Reading a nanobody's interface with a cupin protein

The surface this nanobody covers is a patch of beta strands, rich in small and hydrophobic residues, bordered by loops that carry histidines and glutamates. It belongs to a cupin domain-containing protein from Tomitella.

Target sequence: MTDTSPAPAAIPPIALDTVDWIIVGSGVYLAPLHEIEEGAGTAFLRFDEGAVSHQHTHPAGEEMYVISGKLKVGDVTISAGDYLRTPPGVVHEARALTDAVTLIIVPEPLEFL

Starting nanobody: QVQLQESGGGLVQAGGSLRLSCVASGRTISRMLMVWFRQAPGKERKFVAAIENKSTDYAESVKGRFTISRDNAKNTVHLQMNSLKPEDTAVYYCHSQRIFSKDEYWGKGTQVTVSS

The two are predicted to dock like this:
């Protein structure tokens, strides 16, 4: 082995307070972080209090980590520090009970209509 | 690259209806977030309505009057605007966003003018 094939460099970190927010709904904002493929990846979601974001059917489900605030996802209330995985085929809406910020991971593409 | 072209704007009397269309080319829109924004003269662009998969969302000021829909076969998004008011007067922009990508695309806009 020579030095001609170095290990890949780390991807620079993305700080939450540096992202540009894209309006994606009434009081719902998205900051894309990483795309695995079209329809799959990671992003921050930000909600104004009372905002609703509908979840889509996911073959592998969706993972959500609450960075700040509180949300109701289906019948479950989650708050800062909580992790929730929505199984494949389960459709839930997320309602912000306060201003809220989350990290979402969708490992496989969303269902097409 | 996605290219978006809006159509269907025009002059209409208050209480009337218009149907806007946004035809996308270069990529299918089936997995994209599609949004209508509007911008009145001298004002910032404001969110109007969005569609992602089967889910829709609306600004409070248009809820019950406007309906967003998508025709995947024609790669087109529509905004049905009913019960139009003079305050709906604006340039309406179609916007598309690939979920989980920084790529976003804007149309050139279509003028809607609602007279008293």
């Amino acid at each position: 082995m020579t030095d001609t094939s170095p290990a890949p460099a780390a991807i620079p970190p993305i700080a939450l307070d540096t992202v540009d927010w894209i309006i994606v709904g009434s009081g719902v904002y998205l900051a894309p972080l990483h795309e695995i493929e079209e329809g799959a990846g990671t992003a921050f979601l930000r909600f104004d209090e009372g905002a609703v974001s509908h979840q889509h059917t996911h073959p592998a489900g969706e993972e959500m980590y609450v960075i700040s605030g509180k949300l109701k996802v289906g019948d479950v209330t989650i708050s800062a520090g909580d992790y929730l995985r929505t199984p494949p085929g389960v459709v839930h809406e997320a309602r912000a009970l306060t201003d809220a910020v989350t990290l979402i991971i969708v490992p496989e593409p969303l269902e097409f209509l | 690259q996605v290219q978006l072209q809006e159509s269907g704007g025009g002059l209409v009397q208050a209480g009337g209806s218009l149907r806007l269309s946004c035809v996308a080319s270069g990529r299918t829109i089936s997995r994209m977030l599609m949004v209508w924004f509007r911008q009145a003269p001298g004002k910032e662009r404001k969110f109007v309505a969005a569609i992602e998969n089967k889910s829709t969302d609306y600004a409070e000021s248009v809820k019950g009057r406007f309906t967003i829909s998508r025709d995947n076969a024609k790669n087109t998004v529509h905004l049905q605007m009913n019960s139009l008011k003079p305050e709906d007067t604006a340039v309406y922009y179609c916007h598309s966003q690939r979920i989980f990508s920084k790529d976003e695309y804007w149309g050139k806009g279509t003028q809607v003018t609602v007279s008293s």

Numbering runs sequentially along each chain, without an antibody scheme. Every structure and outcome here is a computer prediction, and none has been measured in a lab. Each mutant is compared with the parent sequence, meaning the best design so far.

The first mutant combines S55R, F100Q and S101A. In the binder's CDR2, Ser55 grazes target His54 and His56. In CDR3, Phe100 lies against target Glu35, the stretch from Gly39 to Ala43, Ile104 and Val106, while Ser101 brushes Pro32 and Glu35. Does this trio reduce the binder's predicted hold on the target?

Result: Yes, the predicted hold is greatly reduced, and no reliable binding arrangement emerges. Trading a well-surrounded ring for a polar amide is a likely cause, though the three substitutions cannot be separated.

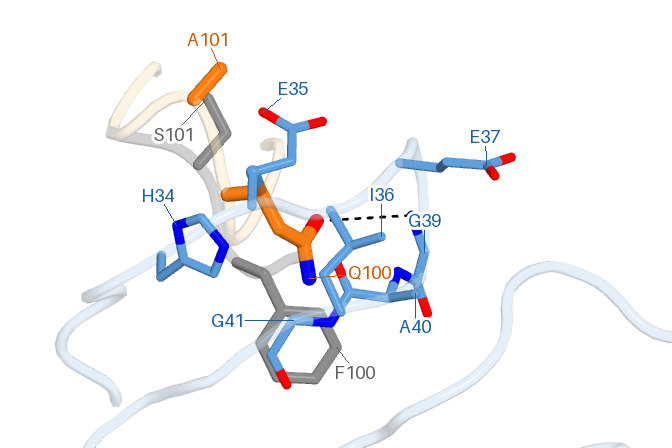
F100Q and S101A near target Glu35, Gly39, Ala40 and Gly41, with old side chains in gray, new ones in orange and target residues in blue. Only one of the repeated predictions is pictured each time, with dashes for its possible hydrogen bonds; the description keeps to bonds found in a majority of the models.

The binder's Thr56, in CDR2, only skims target His54. True or false: T56R makes the nanobody a weaker binder in the prediction.

Result: False; predicted binding barely shifts. Arginine skims His54 too, suggesting a position on the fringe of the interface. The parent sequence stays.

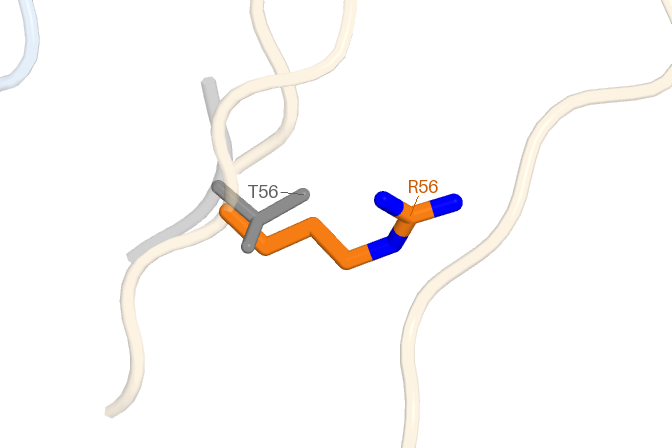
T56R, with no target residue close enough to be drawn.

The binder's Arg31, in CDR1, rests against target Glu38, while Phe100 and Ser101 sit over the strands. Are R31P, F100A and S101A together a good or bad idea for predicted binding?

Result: Bad idea; predicted binding drops sharply, and the binder cannot be placed with confidence. Alanine removes the ring and proline constrains CDR1, so either could contribute.

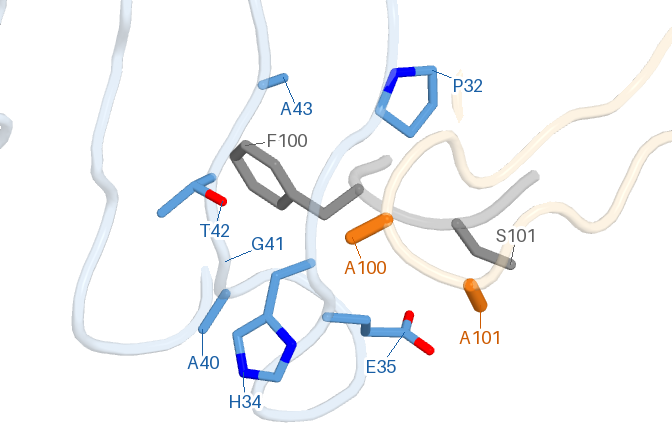
F100A and S101A, laid onto the earlier design's pose, near target Pro32, Glu35 and Ala40 to Ala43.

F100L changes only the binder's ring that spans target Gly39 to Ala43, Ile104 and Val106. Is this mutant predicted to be the better binder?

Result: No, it is predicted to be far worse, with no dependable docking position. Hydrophobicity alone is evidently not enough. Glycines and alanines leave the target's backbone accessible, and a broad, flat ring probably covers it in a way branched leucine cannot.

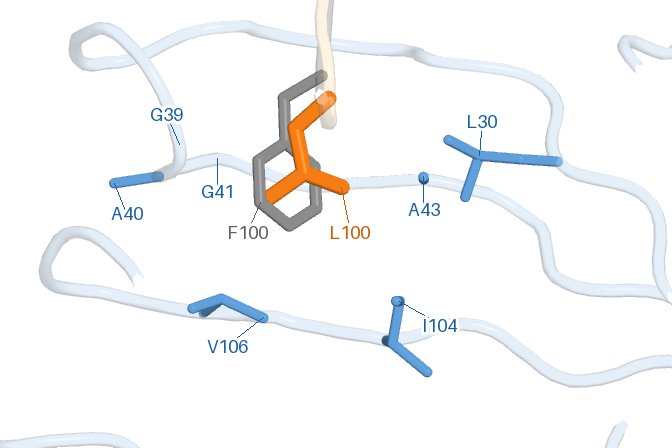
F100L near target Leu30, Gly39, Ala40, Gly41, Ala43, Ile104 and Val106.

The binder's Glu52, in CDR2, lies against target His56 and hydrogen bonds to it. Does E52L loosen the modelled hold?

Result: No, the modelled hold becomes firmer. Leucine keeps the His56 contact and adds target Leu110, while binder Arg98 settles against target Glu38. Nonpolar packing between these loops seems worth more than the hydrogen bond, perhaps because burying a charge is costly. E52L joins the parent sequence.

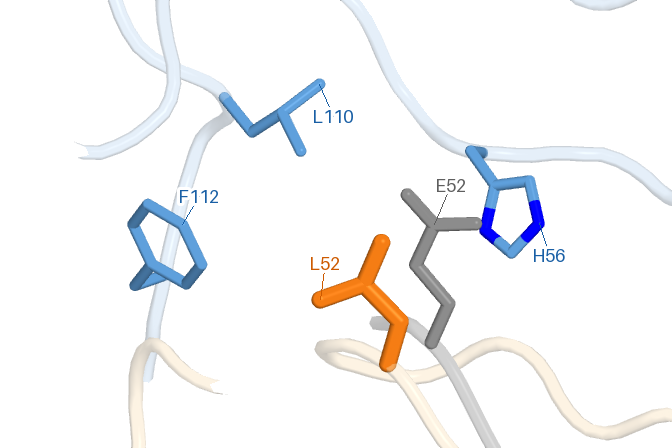
E52L near target His56, Leu110 and Phe112.

The binder's Leu52 now touches target His56 and Leu110, Tyr58 grazes target Ser26, and Phe100 still covers the strands. True or false: L52T, Y58D and F100M together weaken predicted binding.

Result: True, it is predicted to be much weaker. Thr52 misses Leu110, Asp58 still only grazes Ser26, and Met100 keeps most of the ring's neighbors but loses Glu35. Reduced packing at two sites may be responsible, though neither is isolated here.

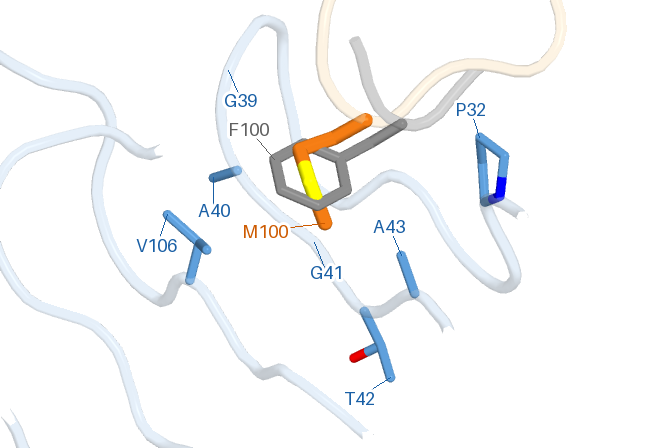
F100M near target Pro32, Gly39 to Ala43 and Val106.

The binder's Glu104, in CDR3, has no consistent partner on the target. E104Q: good idea or bad idea for predicted binding?

Result: Neither, really. Predicted binding holds steady. Glutamine leans on target Ile22, but the added contact brings no clear benefit, and the substitution is left behind.

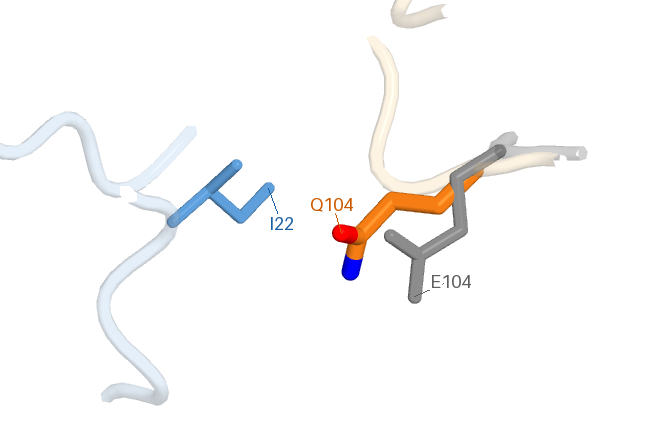
E104Q near target Ile22.

The binder's Ile99, in CDR3, lightly touches target Leu30, Glu35 and Gly39. Is the I99L mutant predicted to bind better?

Result: No, it is predicted to be comparable. Leucine brushes Leu30, Glu35 and Leu110, so moving the side chain's branch seems to exchange one loose fit for another. The parent sequence is unchanged.

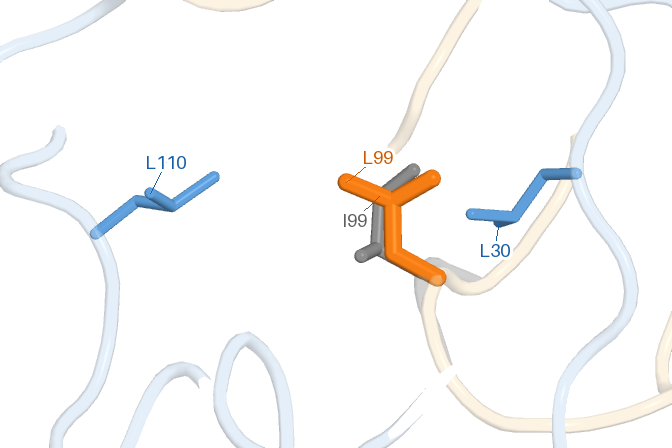
I99L near target Leu30 and Leu110.

The binder's Lys54, in CDR2, rests on Leu113 at the target's C terminus. Does K54T reduce the computed hold?

Result: No, the computed hold is essentially unaffected. Threonine makes only glancing contact with His56 and Leu113, which suggests that lysine's length and charge are dispensable. The parent sequence keeps Lys54.

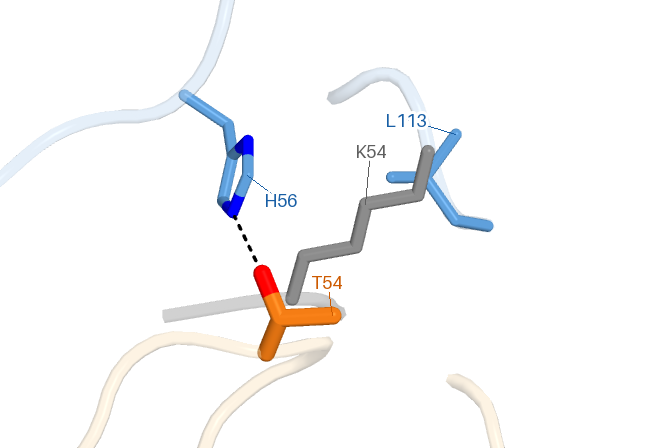
K54T near target His56 and Leu113.

The binder's Leu33, in CDR1, sits against Val24 on a target strand. True or false: L33P is expected to make a weaker binder.

Result: True, it is expected to be far weaker, and no convincing complex forms. Proline has less reach toward Val24 and lacks a backbone NH, so it may both remove a hydrophobic contact and distort the binder locally.

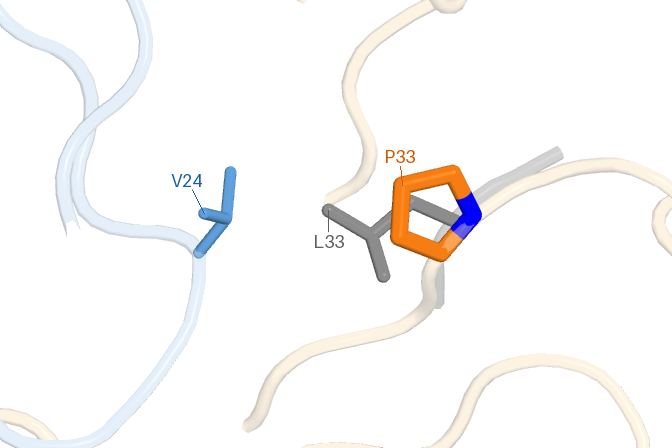
L33P near target Val24.

In the parent sequence, binder Arg31 touches target Glu38 and Phe112. Ser55 hydrogen bonds to the backbone of target Gln55 and lies against His56, and CDR3's Arg98 forms a salt bridge with target Glu35 while touching Glu38. Is combining R31K, S55V and R98P a good or bad idea for modelled binding?

Result: Bad idea; modelled binding falls steeply. Lys31 retains only Phe112, Val55 lies against His54 and His56, and Pro98 has no lasting contact. Losing both arginines' contacts with the target's glutamates is a plausible cause, although the blame cannot be assigned to one substitution.

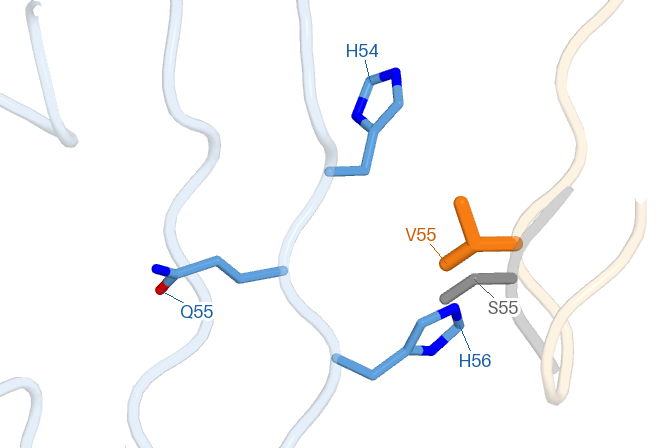
S55V near target His54, Gln55 and His56.

Another mutant joins R31K, L33P and I99L, replacing the binder's contacts with target Glu38 and Phe112, with Val24, and loosely with Leu30. Is it predicted to be the better binder?

Result: No, it is predicted to be much worse. Lys31 loses Glu38, Pro33 loses Val24, and Leu99 only brushes Glu35 and Leu110. Extra packing of binder Arg98 on target Glu35 does not compensate. L33P is damaging alone and could account for this, leaving the effect of R31K uncertain.

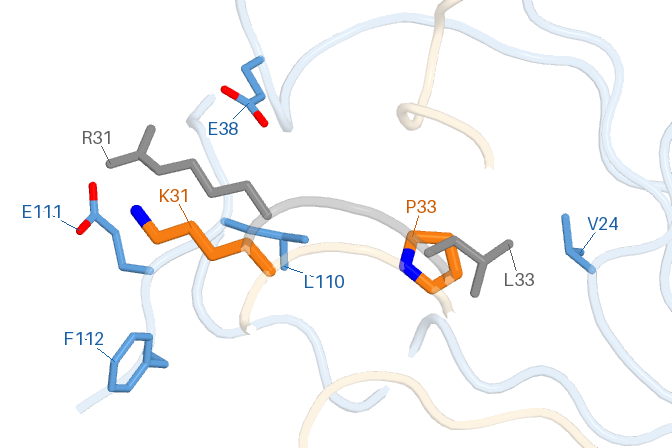
R31K and L33P near target Val24, Glu38, Leu110 and Phe112.

R31Y on its own puts an aromatic ring where the binder's arginine meets target Glu38 and Phe112. Does it reduce the predicted hold?

Result: Yes, the predicted hold is reduced. Tyrosine keeps both neighbors and adds Gly39 and Pro109, so the amount of contact does not explain the loss. A positive charge may simply suit this acidic loop better.

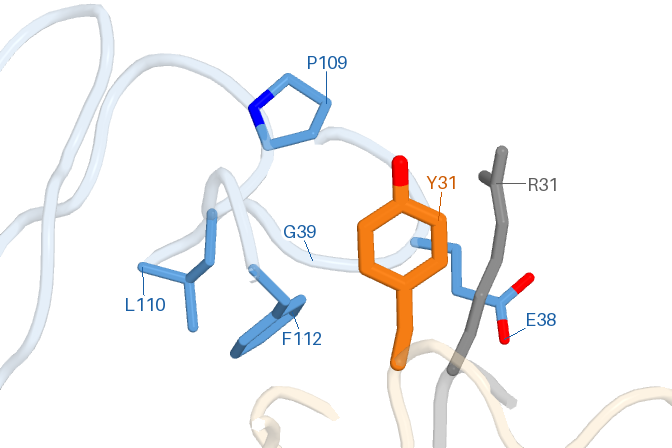
R31Y near target Glu38, Gly39, Pro109 and Phe112.

The binder's Ala50, in CDR2, just reaches target Val24. True or false: A50F weakens computed binding.

Result: True, computed binding becomes far weaker. The ring presses on Val24 and Gly25, and contacts appear elsewhere, including a backbone hydrogen bond between binder Phe100 and target Glu35. However, binder Leu33, Phe37 and Phe47 lose their packing on target Val24, Ile23 and Gly25, respectively. The bulky ring probably props the binder away from this strand.

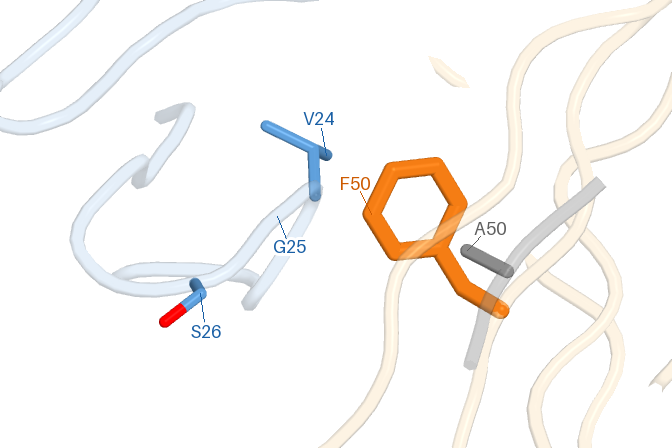
A50F near target Val24, Gly25 and Ser26.

Now consider A50S, S55L and F100H, at binder positions that respectively skim target Val24, meet Gln55 and His56, and cover the strands around Gly41. Good idea or bad idea for predicted binding?

Result: Bad idea; predicted binding drops a long way, leaving no trustworthy placement. Histidine is flat but smaller and more polar than phenylalanine, so it may fit this patch poorly. The other two substitutions could also matter.

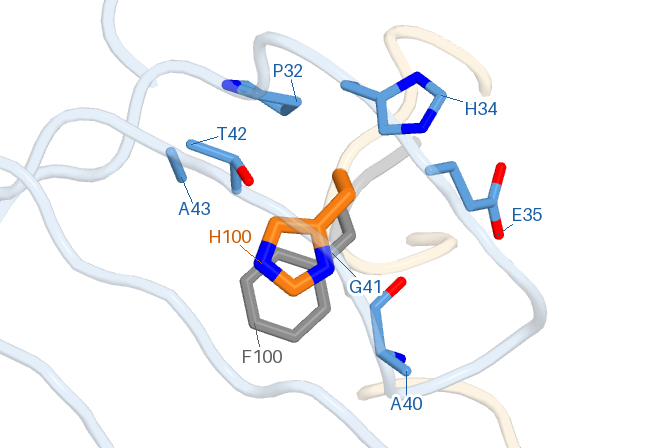
F100H near target Pro32, His34, Glu35 and Ala40 to Ala43.

The binder's Asp57, in CDR2, hydrogen bonds to the backbone of target Ser26 and touches Gly25 and His54. Arg31 meets target Glu38 and Phe112, and Leu52 meets His56 and Leu110. Is a mutant with R31E, L52M and D57Y predicted to bind better?

Result: No, it is predicted to be far worse, and its position on the target is unresolved. Glu31 might repel Glu38, and tyrosine might disrupt the Ser26 hydrogen bond, but the individual effects are unknown.

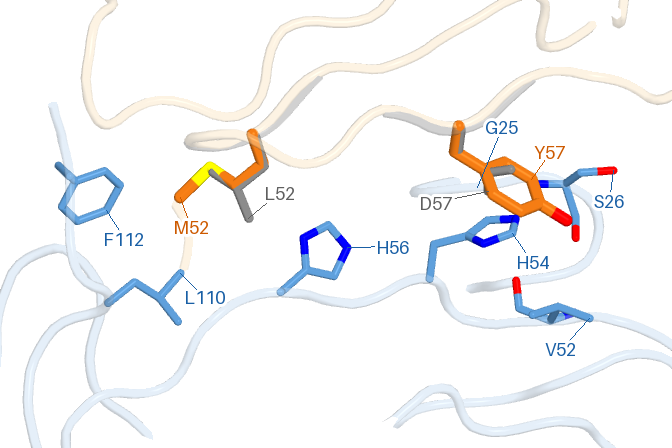
D57Y and L52M, laid onto the earlier design's pose, near target Gly25, Ser26, His54, His56 and Leu110.

K54T, S55V and I99L come together next, where the binder touches target Leu113, Gln55 and His56, and, lightly, Leu30. Do they loosen the modelled hold?

Result: No, the modelled hold becomes firmer. Thr54 rests on Leu113, Val55 gives up the hydrogen bond but lies against both His54 and His56, and Leu99 now sits snugly on Leu30. Binder Arg98 also packs against target Glu35. Since K54T and I99L each change little alone, the gain may come from valine or from the combination. All three enter the parent sequence.

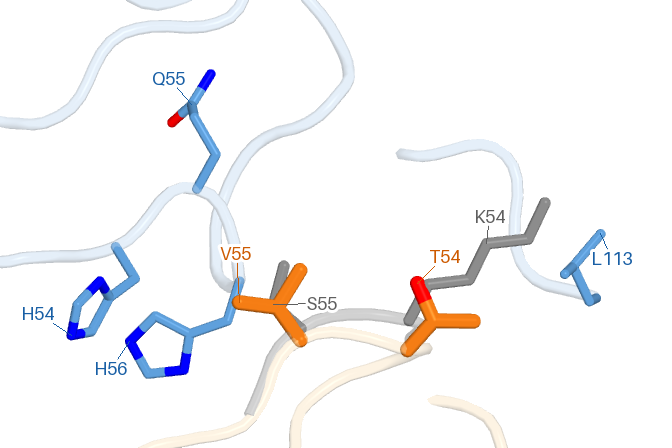
S55V and K54T near target His54, Gln55, His56 and Leu113.

The binder's Gln97, in CDR3, lies against target Ile22. True or false: Q97M makes a weaker binder in the prediction.

Result: False, it is predicted to be stronger. Methionine keeps the Ile22 contact, and its nonpolar tip likely suits that neighbor better than an amide does. Binder Phe100, Lys102 and Glu104 gain packing on target Ile104, Pro32 and Ile22, respectively, while Arg98 loses its extra packing on Glu35 but keeps the salt bridge. Q97M is carried forward.

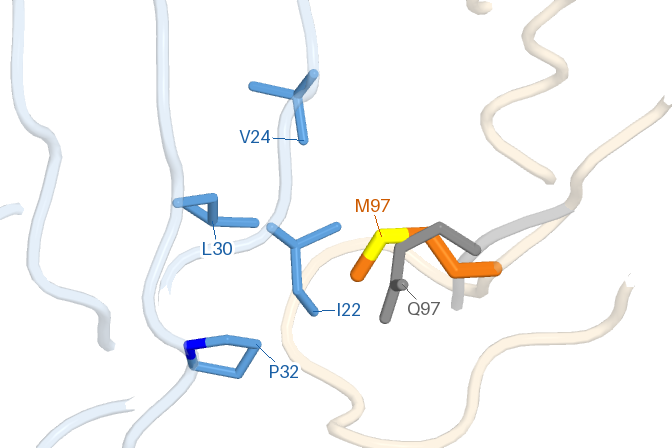
Q97M near target Ile22, Val24, Leu30 and Pro32.

The best design overall carries E52L, K54T, S55V, Q97M and I99L. It is predicted to bind far better than the starting nanobody, with a confidently modelled interface.

Final sequence: QVQLQESGGGLVQAGGSLRLSCVASGRTISRMLMVWFRQAPGKERKFVAAILNTVTDYAESVKGRFTISRDNAKNTVHLQMNSLKPEDTAVYYCHSMRLFSKDEYWGKGTQVTVSS

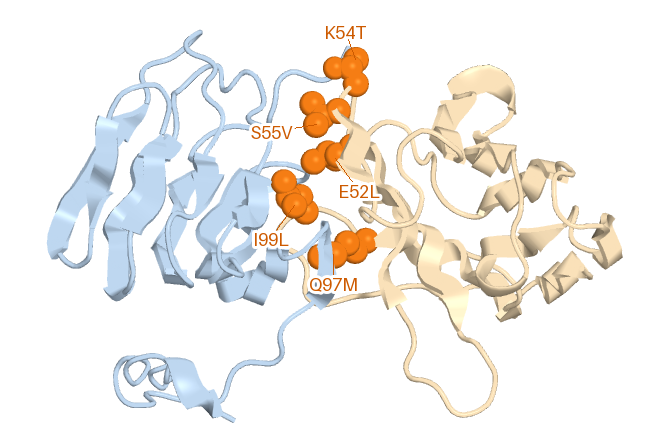
The final complex, with the target in pale blue, the binder in pale orange and side chains that differ from the start as orange spheres.

What does this target want from a binder? The predictions favor phenylalanine at binder position 100, spread over target Gly39 to Ala43, Ile104 and Val106; every mutant that replaces it fares far worse. Along the target strand from Ile22 to Gly25, they favor hydrophobic binder residues, namely Met97, Leu33 and the framework's Phe37 and Phe47, with small Ala50 leaving them room. Against the target's histidine loop and C-terminal tail, they favor leucine at binder position 52, accompanied by Thr54 and Val55.

The favored design also keeps its polar partners: binder Arg98 and Arg31 by target Glu35 and Glu38, Asp57 bonded to the backbone of target Ser26, and Asn53 bonded to the backbone of target Glu111 and Leu113. Binder positions 56 and 104 appear more tolerant. The predictions argue against proline at 33, a bulky ring at 50 and tyrosine at 31, and they caution against replacing Arg98 or Asp57, though those two are only changed alongside other residues.